The binder covers a patch of PRTRC system protein C, from Pseudomonas, where a loop with exposed backbone runs beside helices bearing both hydrophobic and acidic side chains. The binder is an 85-residue miniprotein, and it meets this surface with its second and third helices.

The target sequence: MPAYTLNYRFNDEPRTHAFDLKQSELPVHEAAVHLLQLHFGDAENGLILPAADATPEEILEQAQVVGITHIKVV

The starting binder: MSVDELIRQIEDLLDRSGSSLSLDELSSIIEQLGQAIVAIHEEGARSGGSRRARRRRIRARLRLNTLLRRAFRFRRAQREAAAAQ

A model of the two together, with the target as the first chain:
């Protein structure tokens, strides 16, 4: 099962996060969703996620406006 | 301005005028909503707070995220209208 490592900034501080996915590739906007869930997900509600119809551009912009930037899938 | 007042102002604005707001206005709203979400998140991380205070922050984040989704949708519609001209 592929392991993915994300390098990114959160509120301008460098961060690294690793996880496993059953995917052969990981687009940057999907990585952004994982990071939004990591930092802003409420396990009780799960309500701080992009809208189901959000475009990749909108997903990345949502991450950016809440301080998740410079996402790199290593 | 308090987060509750910001939420009410933006909600009223989107309800009344969302389809007529300019791309710049919608982009400014998106940025303001993001800044408010970050501020509440940082406040919660620094203070333990009461259960009541925590519940208020959760509710505010939910309302802010709903408004953020709405603002993105209005801006998408405006970008599509502008591209059609």

Every structure and every effect on binding we discuss is predicted by computation, and none is measured. Each round edits the current lead, meaning the best design so far, beginning with the starting binder. Edited positions always belong to the binder.

## Round 1: Phe72

We begin with p.Phe72Trp, on the third helix, where phenylalanine rests against the target's Glu58, Glu61 and Gln62. Predicted affinity falls sharply. The variant cannot be placed reliably on the target, perhaps because tryptophan's larger ring fits this site poorly.

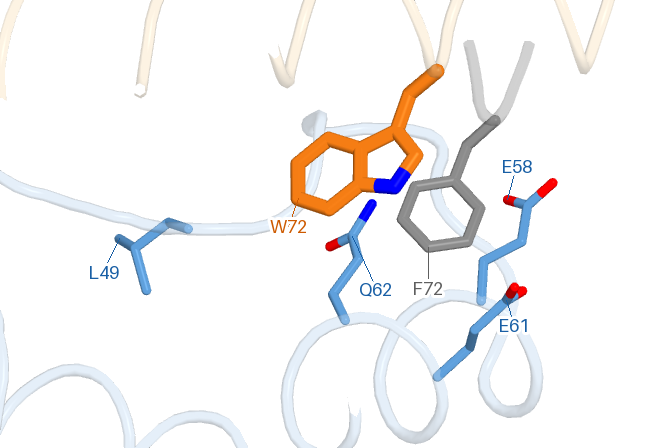
The p.Phe72Trp edit, with the old side chain in gray, the new one in orange, and target Leu49, Glu58, Glu61 and Gln62 in blue. Each close-up shows one of several predicted models, with close polar atoms joined by dashes; the description keeps to bonds found in a majority of the models.

## Round 2: Arg76

Next, p.Arg76His replaces an arginine that forms salt bridges with target Asp53 and Glu58 and hydrogen-bonds to the Asp53 backbone. This is predicted to diminish binding greatly. No dependable pose emerges. Histidine, shorter and mostly neutral, probably lacks the reach and charge these acids call for.

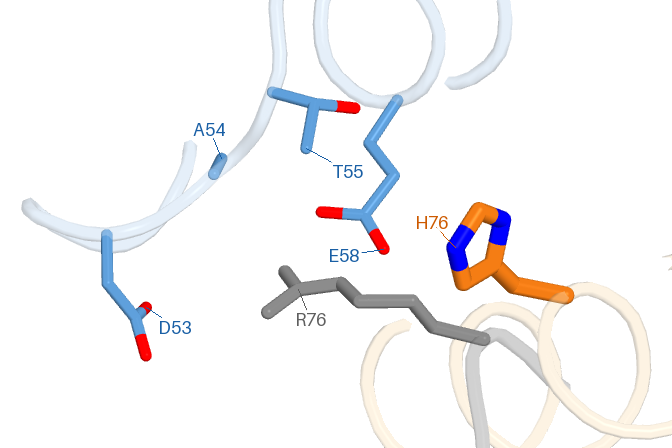
The p.Arg76His edit beside target Asp53 and Glu58.

## Round 3: Ile37 and Arg75

Here p.Ile37Leu comes with p.Arg75Lys. The isoleucine, on the second helix, touches target Phe40 and Val66, while the arginine pairs with target Glu61. Predicted affinity falls. Leucine trades target Phe40 for Ile48, and lysine keeps the salt bridge. Shape may matter even when the chemistry is conserved, though either edit could be responsible.

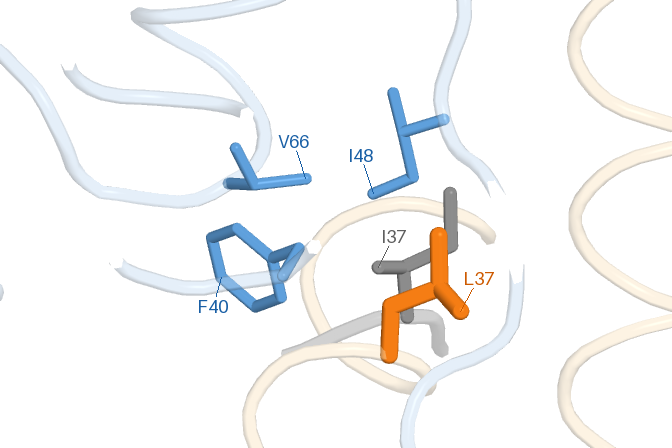
The p.Ile37Leu edit among target Phe40, Ile48 and Val66.

## Round 4: His41 and Arg76

Now p.His41Ser changes a ring lying against target Phe10 and Phe40, and p.Arg76Pro changes the partner of target Asp53 and Glu58. Together they are predicted to diminish binding severely, and the pose becomes uncertain. Both could contribute: serine offers little packing surface, and proline removes a charge and tends to break helices.

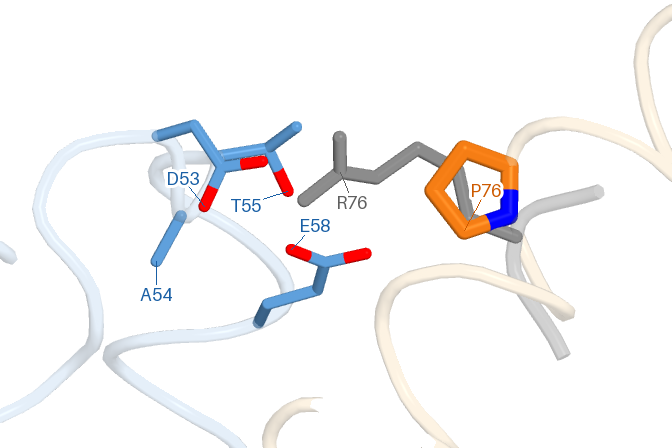
The p.Arg76Pro edit, laid onto the current lead's pose, near target Asp53 and Glu58.

## Round 5: Ile37 and Phe72

This round combines p.Ile37Leu, at the contact with target Phe40 and Val66, and p.Phe72Gly, at the contact with target Glu58, Glu61 and Gln62. There is a large fall in predicted affinity, with no trustworthy pose. Glycine gives up the ring and favors helices poorly, a plausible cost, although we cannot separate it from the leucine's.

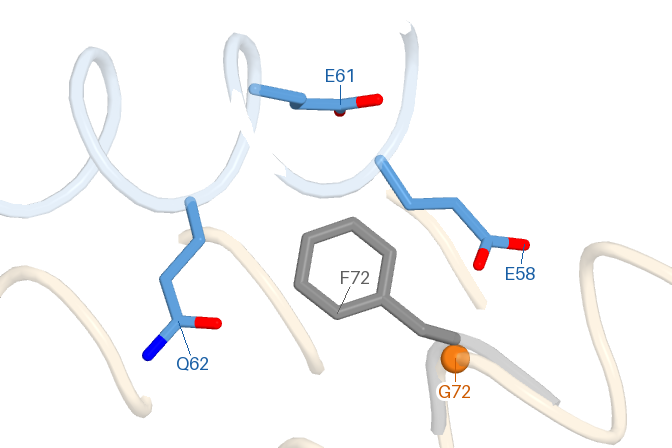
The p.Phe72Gly edit, laid onto the current lead's pose, with target Glu58, Glu61 and Gln62.

## Round 6: Gly34 and Leu68

Consider p.Gly34Ile with p.Leu68Tyr. The glycine only grazes target Val65 and Val66, and the leucine leans on target Gln62. Predicted affinity falls steeply. Without a reliable pose we have no new contacts to read, but both edits add bulk and may hold the helices away from the target.

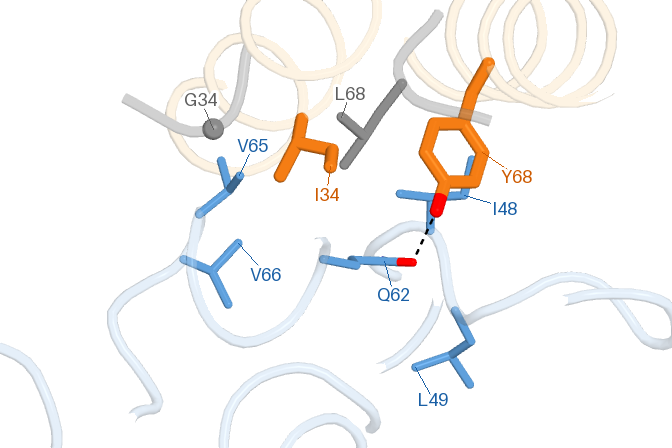
The p.Gly34Ile and p.Leu68Tyr edits near target Gln62, Val65 and Val66.

## Round 7: Ile37 and Arg73

With p.Ile37His and p.Arg73Tyr, we alter the packing against target Phe40 and Val66 and a salt bridge to target Asp53. The pair is predicted to diminish binding greatly. Histidine keeps those neighbors and adds target Ile48, while tyrosine finds no lasting partner. Binder Leu68, Arg69 and Arg76 also lose contacts. A polar ring among hydrophobic groups and the missing charge may both hurt.

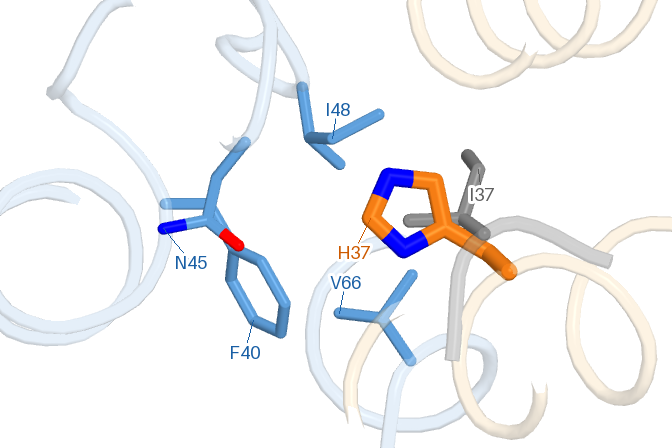
The p.Ile37His edit with target Phe40, Asn45, Ile48 and Val66.

## Round 8: Glu42 and Arg73

The edits are p.Glu42Asp, at a hydrogen bond to target Asn11, and p.Arg73Met, at the salt bridge to target Asp53. Predicted affinity falls. Neither new residue holds a steady contact, and binder Arg69 slips off target Ala51. Aspartate is probably too short, and methionine has no charge to offer.

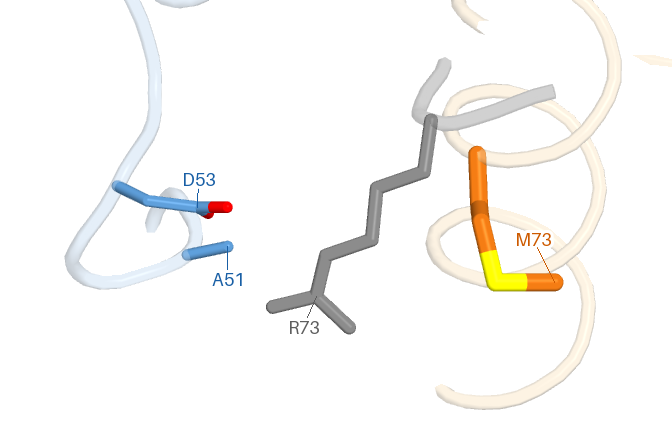
The p.Arg73Met edit near target Ala51 and Asp53.

## Round 9: Asn65 and Glu80

Now take p.Asn65Glu and p.Glu80Arg. The asparagine hydrogen-bonds to target Gln62 and the backbone of target Leu47 and Leu49, and touches Ile48 between them. Binder Glu80 has no regular target contact. The edits are predicted to diminish binding.

The new Glu65 still lies against the loop, but bonds to the target's Ile48 backbone instead. Arg80 stays unengaged, and binder Arg73 loses its salt bridge. Glutamate's inability to donate hydrogen bonds as an amide does may be part of the cause.

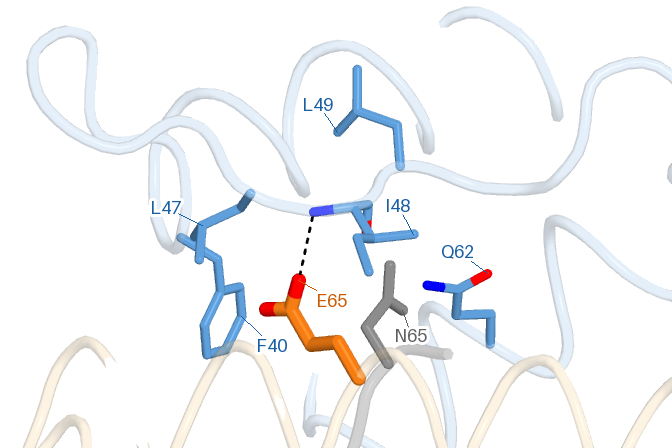
The p.Asn65Glu edit with target Leu47, Ile48, Leu49 and Gln62.

## Round 10: Phe72

On its own, p.Phe72Asn replaces the ring lying across target Glu58, Glu61 and Gln62. Predicted affinity falls a long way, and no convincing pose remains. Those polar target residues have hydrocarbon stems, which a small amide probably covers less well than a phenyl ring.

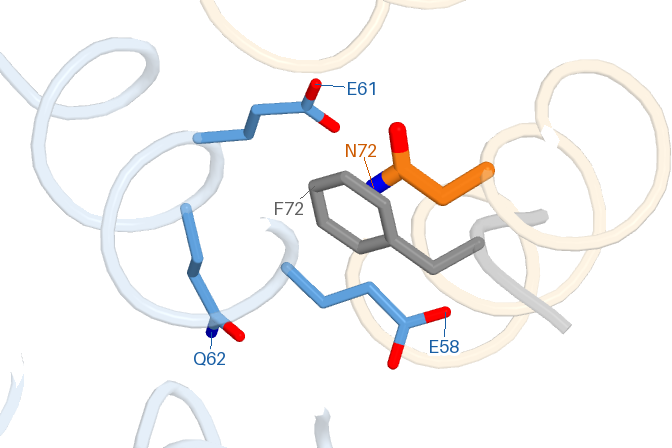
The p.Phe72Asn edit facing target Glu58, Glu61 and Gln62.

## Round 11: Arg69

In p.Arg69His, the outgoing arginine hydrogen-bonds to the backbone of target Leu49 and touches target Ala51. This edit is predicted to boost binding, and the variant becomes the current lead.

Histidine keeps those contacts, adds a hydrogen bond to the target's Ala51 backbone, and settles against Pro50 beside it. Binder Ile58 also gains contact with target Glu44. A compact ring that can hydrogen-bond seems to suit this stretch of loop.

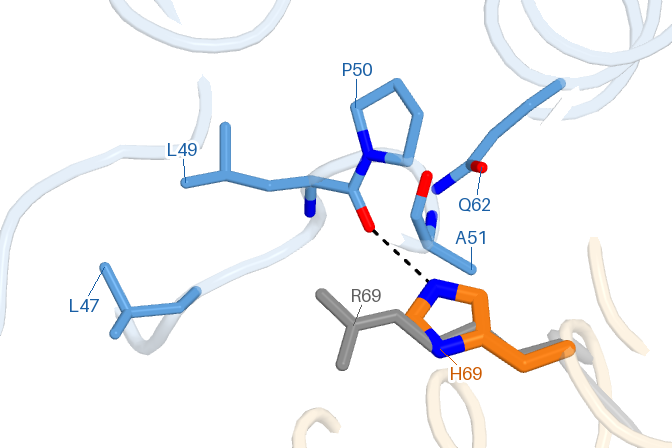
The p.Arg69His edit beside target Leu49, Pro50 and Ala51.

## Round 12: His69 and Gln78

Next come p.His69Lys and p.Gln78Arg. The histidine engages target Leu49, Pro50 and Ala51, whereas the glutamine has no steady partner. Predicted affinity falls. Lysine retains only the packing on target Ala51, Arg78 gains nothing, and binder Ile37 and Ile58 lose contacts. The missing backbone hydrogen bonds are a likely contributor, though the edits are not tested apart.

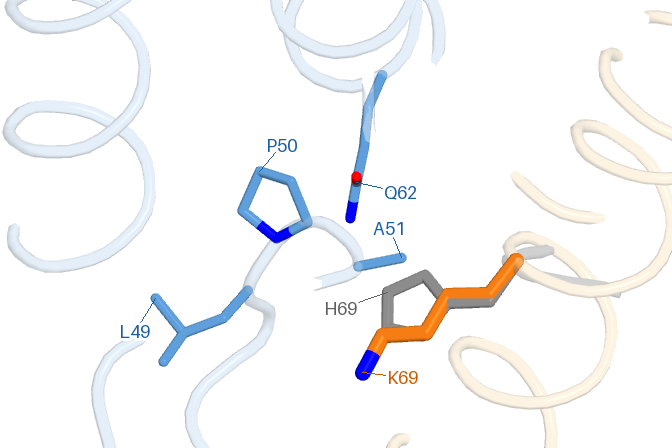
The p.His69Lys edit beside target Leu49, Pro50 and Ala51.

## Round 13: Leu23 and Arg61

Here p.Leu23Ala changes a residue with no consistent target contact, and p.Arg61Lys changes one that touches target Asn45 and hydrogen-bonds to its backbone. Predicted affinity rises, and both edits join His69 in the current lead. Alanine remains unengaged, and lysine merely brushes target Leu47 and Ile48. The contacts do not explain this gain.

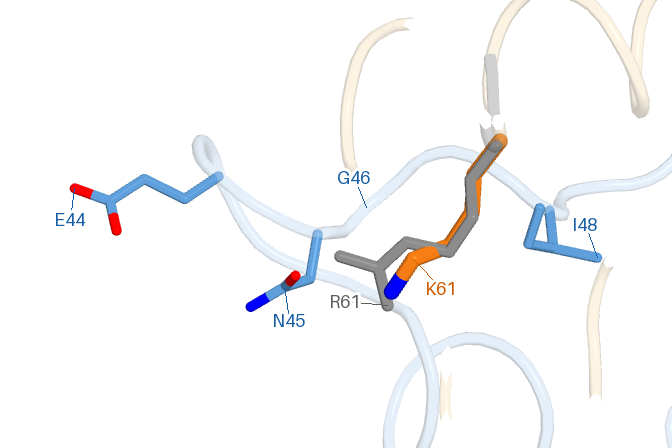
The p.Arg61Lys edit near target Glu44, Asn45, Gly46 and Ile48.

## Round 14: Asn65 and His69

Together, p.Asn65Tyr and p.His69Val replace the residues that bond to the target's backbone at Leu47, Leu49 and Ala51. They are predicted to diminish binding strongly. Tyrosine touches target Ile48 and Gln62, and valine touches target Ala51, but the hydrogen bonds vanish. Binder Ile37 and Arg54 lose contacts too. Packing alone appears insufficient along this loop.

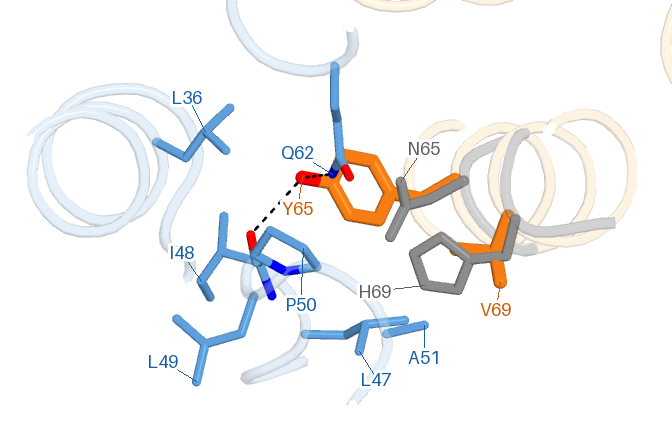
The p.Asn65Tyr and p.His69Val edits with target Leu47 through Ala51 and Gln62.

## Round 15: Lys61 and Phe72

Now p.Lys61Arg restores arginine where lysine skims target Leu47 and Ile48, while p.Phe72Tyr adds a hydroxyl to the ring on target Glu58, Glu61 and Gln62. Predicted affinity falls sharply. Arginine just reaches target Ile48, and tyrosine keeps the ring's contacts and even bonds to the target's Gln62 backbone. The contacts leave the loss unexplained. Burying the hydroxyl may be costly, but the reversal at position 61 could also count.

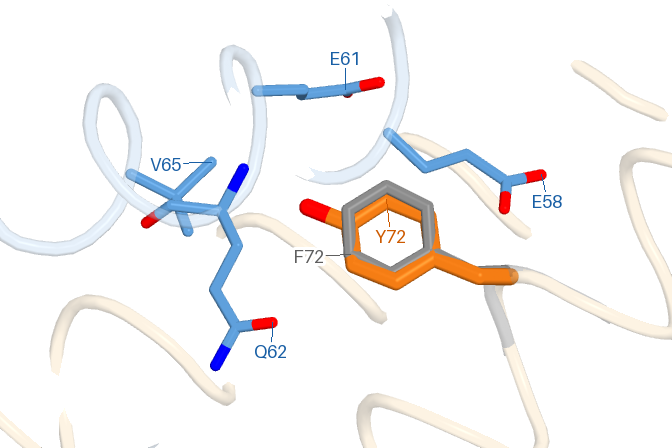
The p.Phe72Tyr edit with target Glu58, Glu61, Gln62 and Val65.

## Round 16: Ile58 and Arg75

The edit p.Ile58Asn alters a contact with target Glu44, and p.Arg75Asn alters the partner of target Glu61. This combination is predicted to diminish binding. Asn58 hydrogen-bonds to target Asp42 and touches target Leu47, while Asn75 makes no stable contact. Losing the salt bridge may outweigh anything gained at position 58.

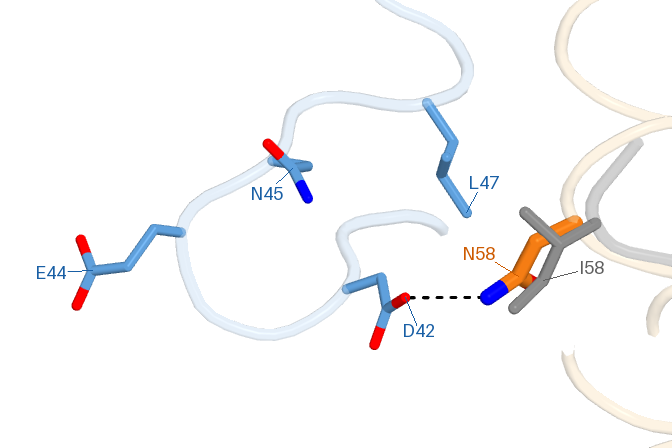
The p.Ile58Asn edit among target Asp42, Glu44, Asn45 and Leu47.

## Round 17: Gly34

With p.Gly34Trp alone, we return to the glycine that lightly touches target Val65 and Val66. The fall in predicted affinity is large, and the binder has no well-defined placement. As in round 6, the likely reading is that the second helix passes too close to these valines to admit a bulky side chain.

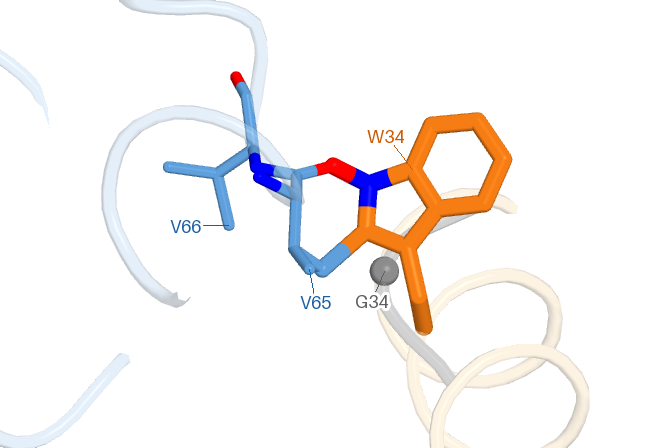
The p.Gly34Trp edit opposite target Val65 and Val66.

## Round 18: Ile58

In p.Ile58Lys, a positive side chain replaces the isoleucine resting on target Glu44. Predicted affinity is essentially unchanged, so the current lead stands. Lysine forms a salt bridge with target Asp42 and touches target Leu47, but binder Arg54 loses its bridge to target Glu44. Gain and loss may simply cancel.

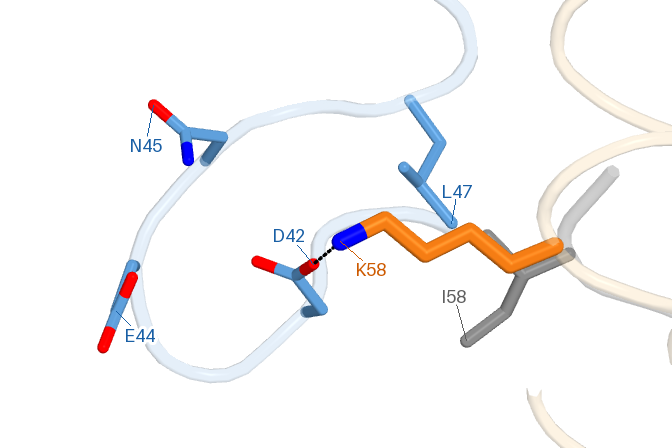
The p.Ile58Lys edit among target Asp42, Glu44, Asn45 and Leu47.

## Round 19: Glu31

The edit p.Glu31Trp replaces a second-helix glutamate that sits near the like charge of target Glu61. Predicted affinity holds about level, and the edit is not kept. Tryptophan removes the charge and lies against target Val65. Perhaps this spot is too exposed to water for either change to matter much.

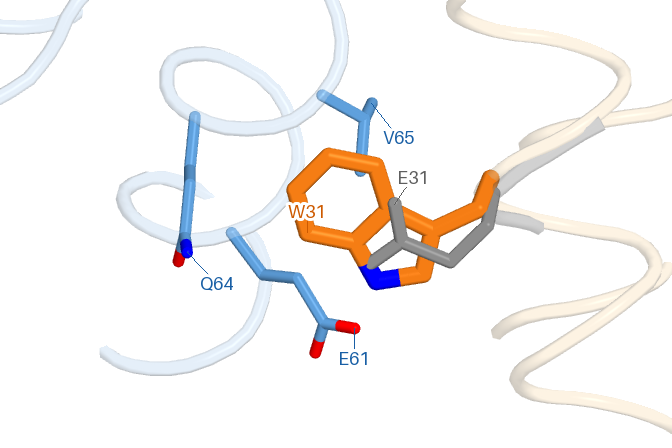
The p.Glu31Trp edit near target Glu61, Gln64 and Val65.

## What this target wants

The best design is the one from round 13, carrying p.Leu23Ala, p.Arg61Lys and p.Arg69His. Together, these edits are predicted to boost binding greatly over the start.

Its sequence: MSVDELIRQIEDLLDRSGSSLSADELSSIIEQLGQAIVAIHEEGARSGGSRRARRRRIRAKLRLNTLLHRAFRFRRAQREAAAAQ

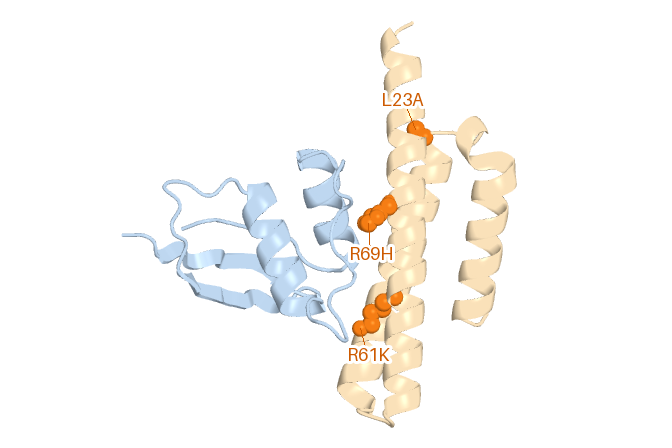
The whole final complex, with the target in pale blue, the binder in pale orange, and side chains that differ from the start as orange spheres.

Along the target's loop, from Leu47 to Ala51, the predictions favor compact side chains that hydrogen-bond to backbone: binder Asn65 and His69. The histidine is the only edit predicted to boost binding when tested alone. Against target Glu58, Glu61 and Gln62, they favor the plain aromatic ring of binder Phe72. Every variant that replaces it fares far worse.

Around that ring, they favor long, positive side chains, with binder Arg73, Arg75 and Arg76 meeting target Asp53, Glu61 and Glu58. The evidence is clearest for Arg76, since the others change only alongside a second edit. On the second helix, binder Ile37, Val38 and His41 cover the hydrophobic patch around target Phe40, Ile48 and Val66, while binder Gly34 seems to allow a close approach. Binder positions 31 and 58 each tolerate a very different residue, and Ala23 and Lys61 are favored as a pair for unclear reasons.

The predictions argue against adding bulk at binder position 34, resizing the ring at 72, removing the positive charges that face the target's acids, and trading the loop's hydrogen bonds for packing alone. An added contact is no guarantee of higher predicted affinity, so each edit has to be weighed against what the rest of the interface gives up.